Fitting an antibody Fv to a helical face of HPr

The chemical problem at this site was how to cover a mixed surface. The target, an HPr family phosphocarrier protein from Gammaproteobacteria, presented a largely helical face on which methionines and small aliphatic residues lay among charged and polar ones. A binder has to bury the greasy parts of such a face without stripping water from charges it cannot pair. Every structure and outcome here was computed, so each verdict reflects a prediction about a modelled complex rather than an assay.

Target sequence: MQEASVTIINKLGLHARAAGKLVETTSQFSCDITIEKEGRNVDGKSIMAMMMLAAGKGTEILVKTNGEDEEAAITAILALINNRFDEDE

Starting antibody Fv: VH: EVQLVESGGGLVQPGGSLKLSCAASGFTFSKHNVHWVRQASGKGLEWVGRIESKRDNYATAYAASMRGRLTISRDDSKNTAFLQMNSLKSDDTAMYYCVIQMRQALQQWGQGTLVTVSS VL: DIVMTQSPLSLSVTPGEPASISCRSSQSLLSEYGLTYLEWYLQKPGQSPQPLIYLAKLRASGVPDRFSGSGSGTDFTLKIIRVEAEDAGTYYCMQSLQDPYTFGQGTRLEIK

Here is the predicted structure of the unmutated complex.
Amino acid sequence: MQEASVTIINKLGLHARAAGKLVETTSQFSCDITIEKEGRNVDGKSIMAMMMLAAGKGTEILVKTNGEDEEAAITAILALINNRFDEDE
Amino acid sequence: EVQLVESGGGLVQPGGSLKLSCAASGFTFSKHNVHWVRQASGKGLEWVGRIESKRDNYATAYAASMRGRLTISRDDSKNTAFLQMNSLKSDDTAMYYCVIQMRQALQQWGQGTLVTVSS
Amino acid sequence: DIVMTQSPLSLSVTPGEPASISCRSSQSLLSEYGLTYLEWYLQKPGQSPQPLIYLAKLRASGVPDRFSGSGSGTDFTLKIIRVEAEDAGTYYCMQSLQDPYTFGQGTRLEIK
Repeated sequence: MQEASVTIINKLGLHARAAGKLVETTSQFSCDITIEKEGRNVDGKSIMAMMMLAAGKGTEILVKTNGEDEEAAITAILALINNRFDEDE
Repeated sequence: EVQLVESGGGLVQPGGSLKLSCAASGFTFSKHNVHWVRQASGKGLEWVGRIESKRDNYATAYAASMRGRLTISRDDSKNTAFLQMNSLKSDDTAMYYCVIQMRQALQQWGQGTLVTVSS
Repeated sequence: DIVMTQSPLSLSVTPGEPASISCRSSQSLLSEYGLTYLEWYLQKPGQSPQPLIYLAKLRASGVPDRFSGSGSGTDFTLKIIRVEAEDAGTYYCMQSLQDPYTFGQGTRLEIK
């Protein structure tokens, strides 16, 4: 199991397009992926769950991956988030 | 291992009713949406409907041609989904598949149960 | 309802050669989230359908890398780099963007 905290740093936060990029990334991996915000754990592969988190800029989230490709998954997720979901700002 | 076993098919007269069952094992059934898909002999696939997981309050959706004649339900304590079919017509004759939605796809399909509507 | 149209409806391929199947939707399958809800399924003779591709381009678990999906918007393609005998069957595209989910009419792949 892999676990890491990361802060949302893009201007619009985890809005529709950012959530879509996150789910496209997480869906490439076979492992279980869970996102925790403020004690709530949600499925990292569910677009509706990602939208309902309402994680804005400055929000800290905990990424958890568990399975065969858990290391590659957490690496890809952190890279996406730290690159502002490929947004200019 | 993931398994889905449909049952309850058979021969029924037009206007009759059948209740199909889909028994699941090998995964956390309650977390997944369940779909029914049918296929008439020698024909293509047709989506019949869906029942969502507890997270989405077991919401249902149906193909327009089937609305009013079908009820999809589930019993998570028994890992079983159901398709109640009423007012059956001859063009409802088909193989009925139970399908589990995993991730973003219809990942797991049963072997099907045959429904024949004939007088 | 979104209409899914496949071409060709039948394809005969020599083992080891490539195959390509087209699917066109009557409206865009791109969601507001930037995800494209297009899937491909294979139904081998006498079997239930099995998943091949989801989100237009991601291979389902256990699917060989000789299968690939591409396309966006309304035009999609399934390619098999080197067809094998076990690839025989009927291929269906499906949209899962909106209810009702709809399938293409199928493409029967035969091995010469």

Residues are numbered sequentially along each chain, not by an antibody convention. Binder residues are marked heavy-chain or light-chain, and the residues they contact belong to the target.

In the starting model, light-chain Y33 and L35 of CDR-L1 lay across the helices, the former on A16, I47 and M51 and the latter on G20, V23 and E24. Light-chain Y54, K57 and L58 met the stretch from E24 to Q28. Heavy-chain R103 and Q104 of CDR-H3 reached the loop carrying K45. Each mutant was made from the best design so far and compared with it.

1. After light-chain L58F, the binder was predicted to bind more loosely. The leucine, in CDR-L2, had rested on the target's S27 and Q28, and with phenylalanine there the complex could no longer be placed with confidence. A broad, rigid ring may suit this polar stretch less well than a branched aliphatic side chain. The starting design was kept.

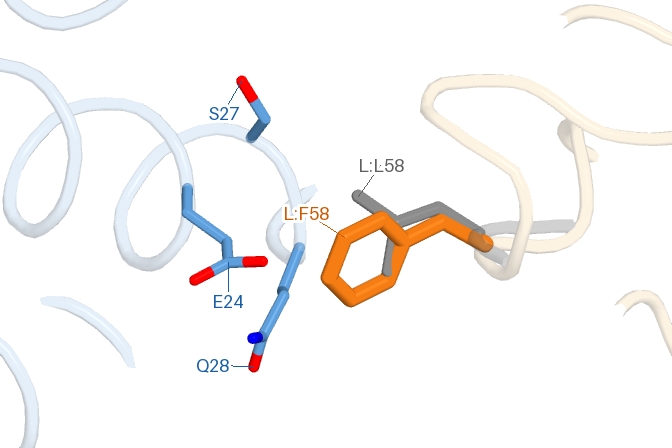
Light-chain L58F laid onto the earlier pose near E24, S27 and Q28, with the old side chain gray, the new one orange and the target's residues blue. In every panel, a dashed line is a polar contact in that particular model; the text follows the consensus of the predictions, so the two can differ.

2. Swapped into the starting design, heavy-chain R103F impaired predicted binding. The arginine had lain against the target's K45, putting like charges close together. Phenylalanine removed that repulsion, yet the mutant gave no reliable binding mode. Perhaps the arginine's reach and polar tip were worth more beside this loop than the repulsion cost, and it stayed.

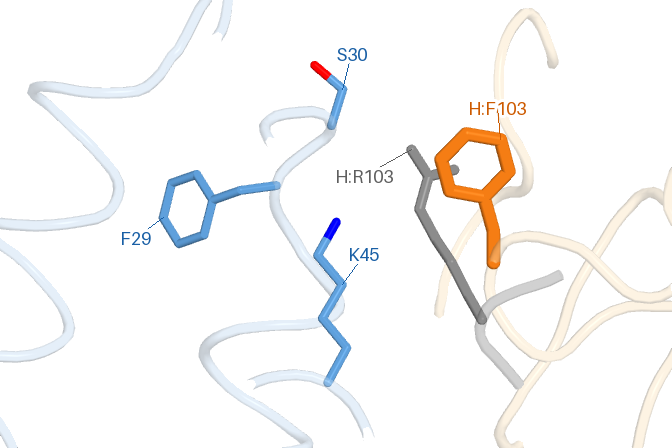
Heavy-chain R103F superimposed on the earlier pose, with the target's F29, S30 and K45.

3. Together, light-chain Y33D, L35D and Y54L compromised predicted affinity. The mutant replaced the tyrosine on A16, I47 and M51, the leucine on G20, V23 and E24, and the tyrosine that hydrogen-bonded to the backbone of S27. Its docking was uncertain. Carboxylates on a largely nonpolar patch, one of them near E24, were a plausible cause, but the edits could not be judged separately. None was carried forward.

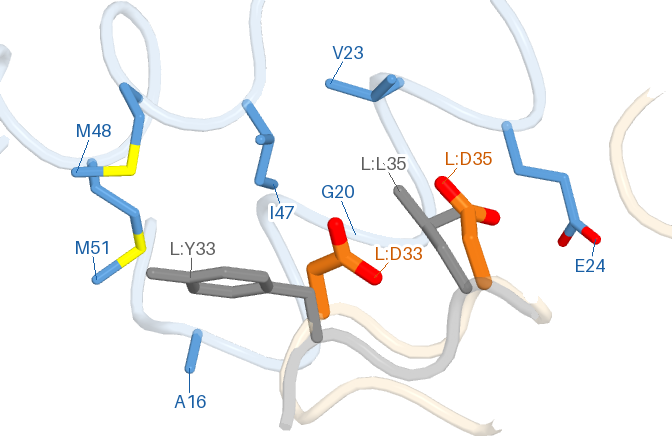
Light-chain Y33D and L35D laid onto the earlier pose, among target residues including A16, V23, E24, I47 and M51.

4. With heavy-chain R55L and light-chain Y54F and L58I, the binder was predicted to bind much more tightly. Heavy-chain R55, in CDR-H2, had only grazed S46 and M48, and the leucine made no persistent contact. Light-chain F54, a framework residue, gave up the hydrogen bond to S27 and packed against that residue instead, while light-chain I58 covered S27 and Q28 as leucine had. A less polar surface may have seated better on the helix, but such modest contact changes did not explain so large a gain or single out an edit. This became the best design so far, with all three edits.

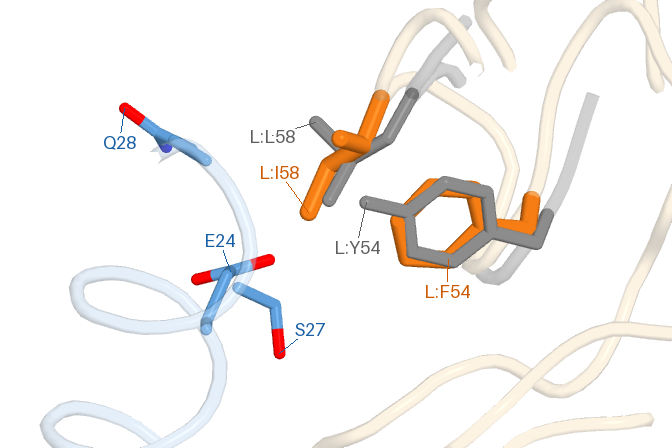
Light-chain L58I and Y54F beside the target's E24, S27 and Q28.

5. Introduced into that design, light-chain L35E severely impaired predicted binding. The leucine had covered G20, V23 and E24, and with glutamate no dependable pose emerged. Glycine leaves a shallow, exposed spot on a helix that a nonpolar side chain can cover. A carboxylate there would probably lose water and face repulsion from E24 as well. The edit was dropped.

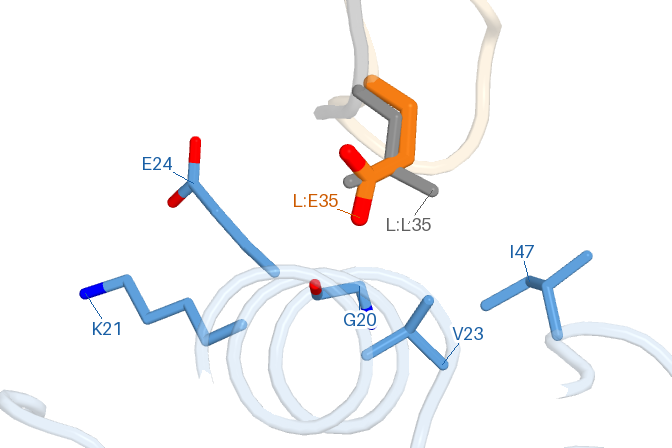
Light-chain L35E overlaid on the earlier pose, with the target's G20, K21, V23, E24 and I47.

6. The combination of light-chain Y33H, F54Y and L55Y greatly reduced predicted affinity. Histidine offered a smaller, more polar ring where tyrosine had covered A16, I47 and M51. The other edits restored a hydroxyl beside S27 and enlarged a CDR-L2 leucine that had only brushed it. The model could not settle on an arrangement, and any of these changes might have been responsible. All were discarded.

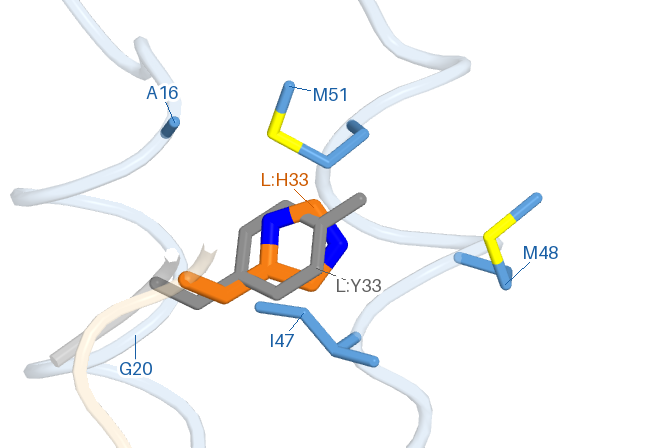
Light-chain Y33H with the target's A16, G20, I47, M48 and M51.

7. After light-chain L35Y, the binder was expected to bind far more loosely. Again the leucine on G20, V23 and E24 was replaced, and again the pose became uncertain. Tyrosine carries no charge, so bulk was the likelier problem this time. Taken with the glutamate result, this suggested a close approach to the helix with room only for a compact nonpolar group. Leucine was retained.

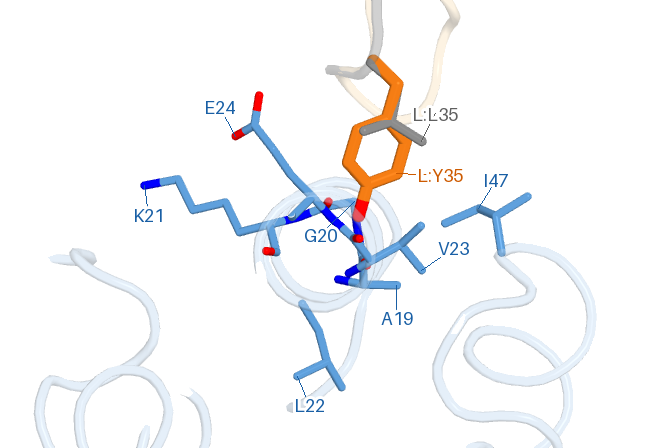
Light-chain L35Y laid onto the earlier pose, near target residues including G20, K21, V23, E24 and I47.

8. Placed in the best design so far, light-chain I58K sharply weakened modelled binding. Isoleucine had packed against S27 and Q28, whereas the lysine mutant could not be docked convincingly, despite the nearby E24 as a possible partner. Since phenylalanine had also fared poorly, the position seemed to prefer a medium-sized aliphatic group to either a ring or a long charged chain. Isoleucine stayed.

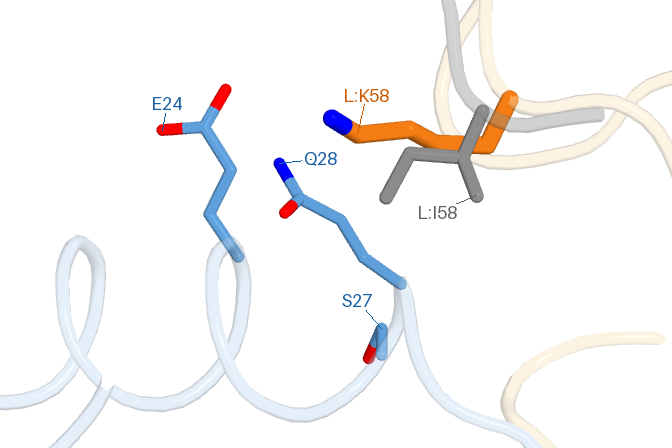
Light-chain I58K beside the target's E24, S27 and Q28.

9. Heavy-chain M102R left predicted affinity about the same. Neither methionine nor arginine made steady contact with the target, although the position adjoins heavy-chain R103 in CDR-H3. A side chain away from the interface can presumably change charge at little cost. With nothing gained, the edit was not adopted.

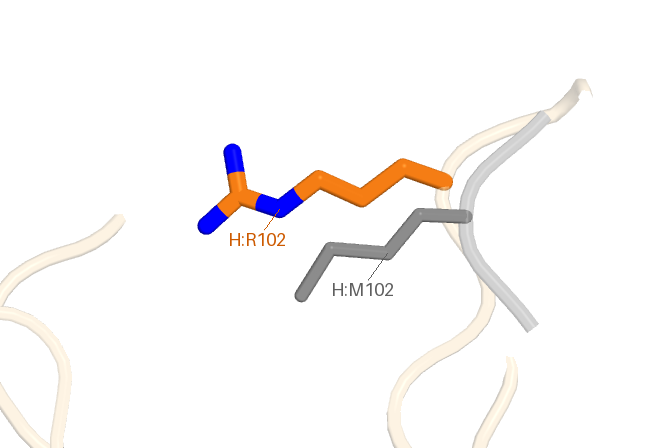
Heavy-chain M102R, with no target residue close enough to be drawn.

10. With heavy-chain Q104G, the binder was predicted to bind much more loosely. The glutamine had hydrogen-bonded to the backbone of K45, and without it the complex had no well-defined geometry. Glycine removes the side-chain amide and also frees the backbone, so it may have cost both an anchor and the shape of CDR-H3. Glutamine was kept.

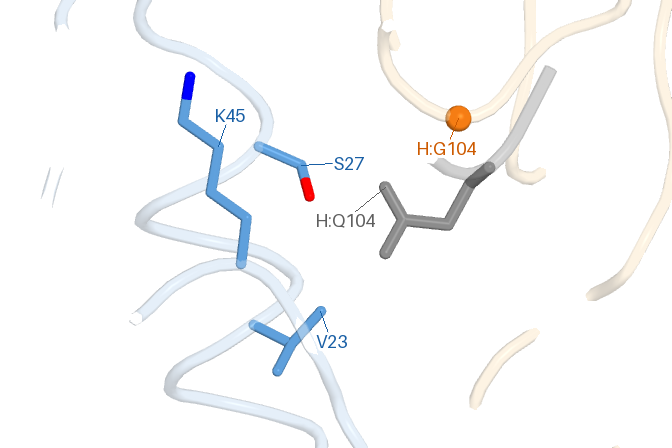
Heavy-chain Q104G superimposed on the earlier pose, with the target's V23, S27 and K45.

11. Swapped into the best design so far, light-chain G34W boosted predicted binding. The glycine had made only glancing contact with R17, whereas tryptophan packed against both A16 and R17. An indole can lie along an arginine's aliphatic stem and guanidinium group, and it probably filled space that CDR-L1 had left unused. This mutant became the best design so far.

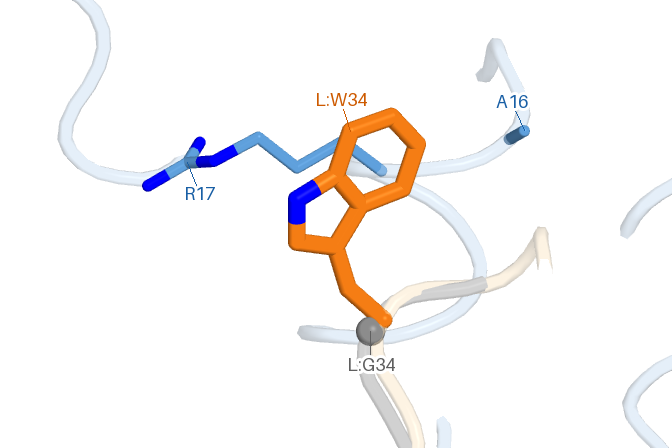
Light-chain G34W against the target's A16 and R17.

12. Light-chain L55N heavily compromised predicted affinity. The leucine had scarcely reached S27, yet asparagine left the binding mode unresolved. So slight a contact did not account for the loss. The leucine may instead have supported the neighbouring loops or sheltered the edge of the interface, and it was retained.

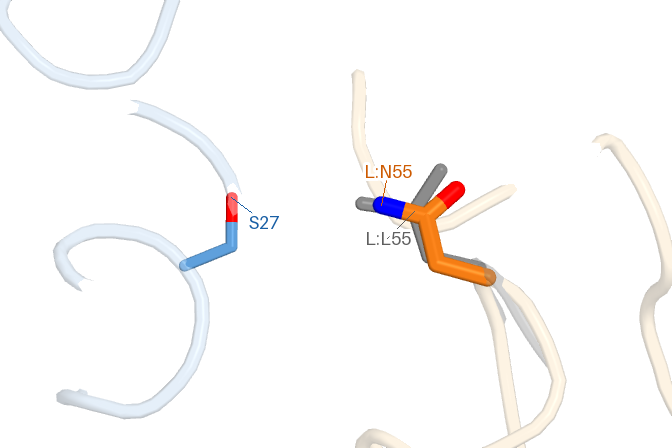
Light-chain L55N laid onto the earlier pose beside the target's S27.

13. After light-chain Y33I, the binder was expected to bind more loosely. Tyrosine by then spanned A16, I47, M48 and M51. Isoleucine held on to A16 and I47 but lost the methionines. Heavy-chain Q104 gained packing on I47 and a hydrogen bond to its backbone, which evidently did not compensate. Nonpolar character alone seemed insufficient without the reach of the ring, so tyrosine stayed.

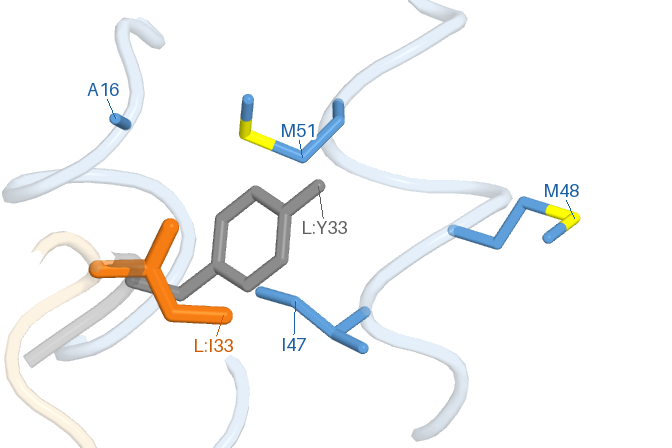
Light-chain Y33I with the target's A16, I47, M48 and M51.

14. Made together, light-chain L55N, K57N and I58V badly impaired modelled binding. The lysine had packed against E24 and formed a salt bridge with it, the isoleucine had covered E24, S27 and Q28, and the leucine had lightly touched S27. No trustworthy pose remained. Because light-chain L55N alone had already caused a large predicted loss, this said little about the other edits. None was kept.

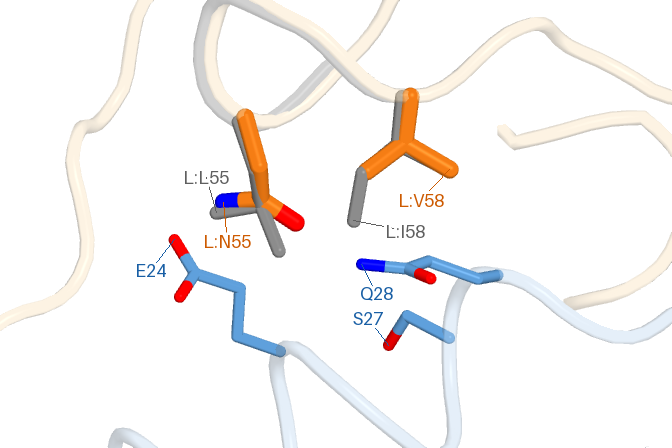
Light-chain I58V and L55N overlaid on the earlier pose, near the target's E24, S27 and Q28.

15. Light-chain L35V raised predicted affinity. Leucine in this background had contacted G20, E24 and I47, and the shorter valine kept G20 and E24. Elsewhere, heavy-chain L55 now packed on M52, heavy-chain R103 met S46 and escaped its close like-charge encounter with K45, and heavy-chain Q104 hydrogen-bonded to the backbone of I47. Light-chain I58 let go of Q28. The smaller side chain seemed to let the whole Fv settle differently, consistent with the poor showing of bulky and charged replacements here. This became the best design so far.

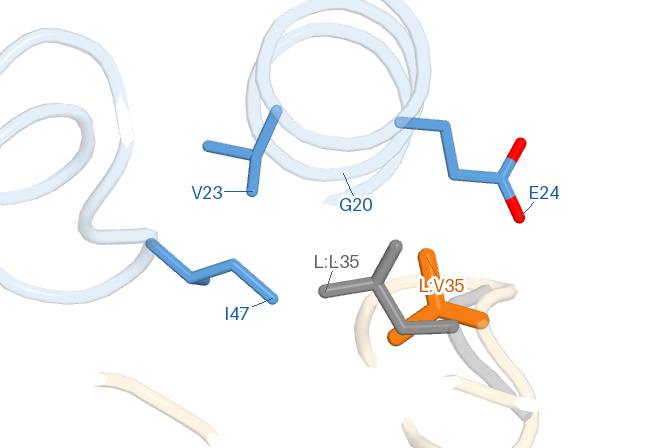
Light-chain L35V beside the target's G20, V23, E24 and I47.

16. With heavy-chain L55R, the binder was predicted to bind about as before. Leucine had packed on M52, while the restored arginine only skimmed it. That contact therefore appeared dispensable. The result also hinted that the light-chain edits had driven the gain in mutant 4, although the background had since changed. Leucine was kept.

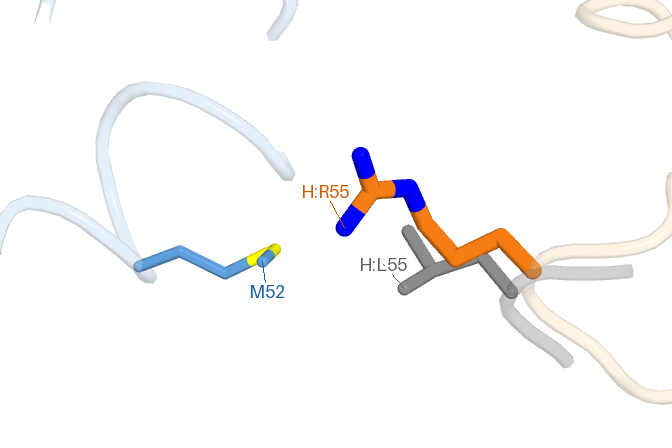
Heavy-chain L55R near the target's M52.

The best design overall was mutant 15, carrying heavy-chain R55L and light-chain G34W, L35V, Y54F and L58I. Its interface was modelled with confidence, and it was predicted to bind far better than the starting design.

Final antibody Fv: VH: EVQLVESGGGLVQPGGSLKLSCAASGFTFSKHNVHWVRQASGKGLEWVGRIESKLDNYATAYAASMRGRLTISRDDSKNTAFLQMNSLKSDDTAMYYCVIQMRQALQQWGQGTLVTVSS VL: DIVMTQSPLSLSVTPGEPASISCRSSQSLLSEYWVTYLEWYLQKPGQSPQPLIFLAKIRASGVPDRFSGSGSGTDFTLKIIRVEAEDAGTYYCMQSLQDPYTFGQGTRLEIK

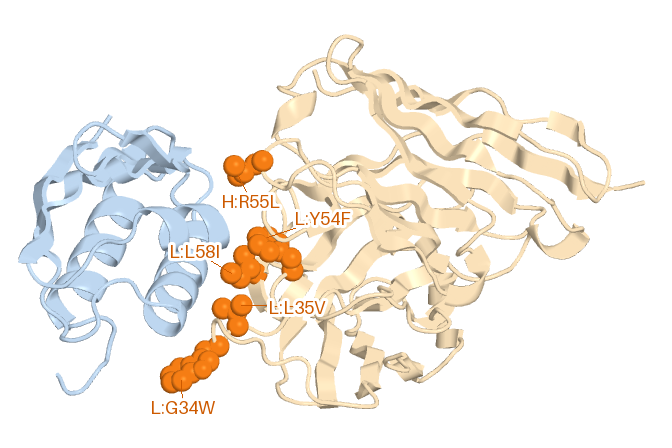
The whole final complex, with the target pale blue, the binder pale orange and side chains that differ from the start as orange spheres.

On the target's helices, the predictions favored side chains matched in size to the surface beneath them. Light-chain 33 called for tyrosine's broad ring over A16, I47, M48 and M51, light-chain 34 for tryptophan against R17, and light-chain 35 for a small nonpolar residue such as valine over G20 and E24. Around S27, they favored leucine at light-chain 55, with phenylalanine at 54 and isoleucine at 58, although the benefit of that pair was never isolated.

At the target's loop, they favored long polar side chains. Heavy-chain Q104 hydrogen-bonded to the backbone of K45 and I47, and heavy-chain R103 packed on K45 and S46 and, in the final model, formed a salt bridge with D43. Heavy-chain 55 and 102 tolerated either arginine or a nonpolar residue. The predictions argued against an acid or a large ring at light-chain 35, phenylalanine or lysine at light-chain 58, asparagine at light-chain 55, a shorter side chain at light-chain 33, and giving up heavy-chain R103 or Q104.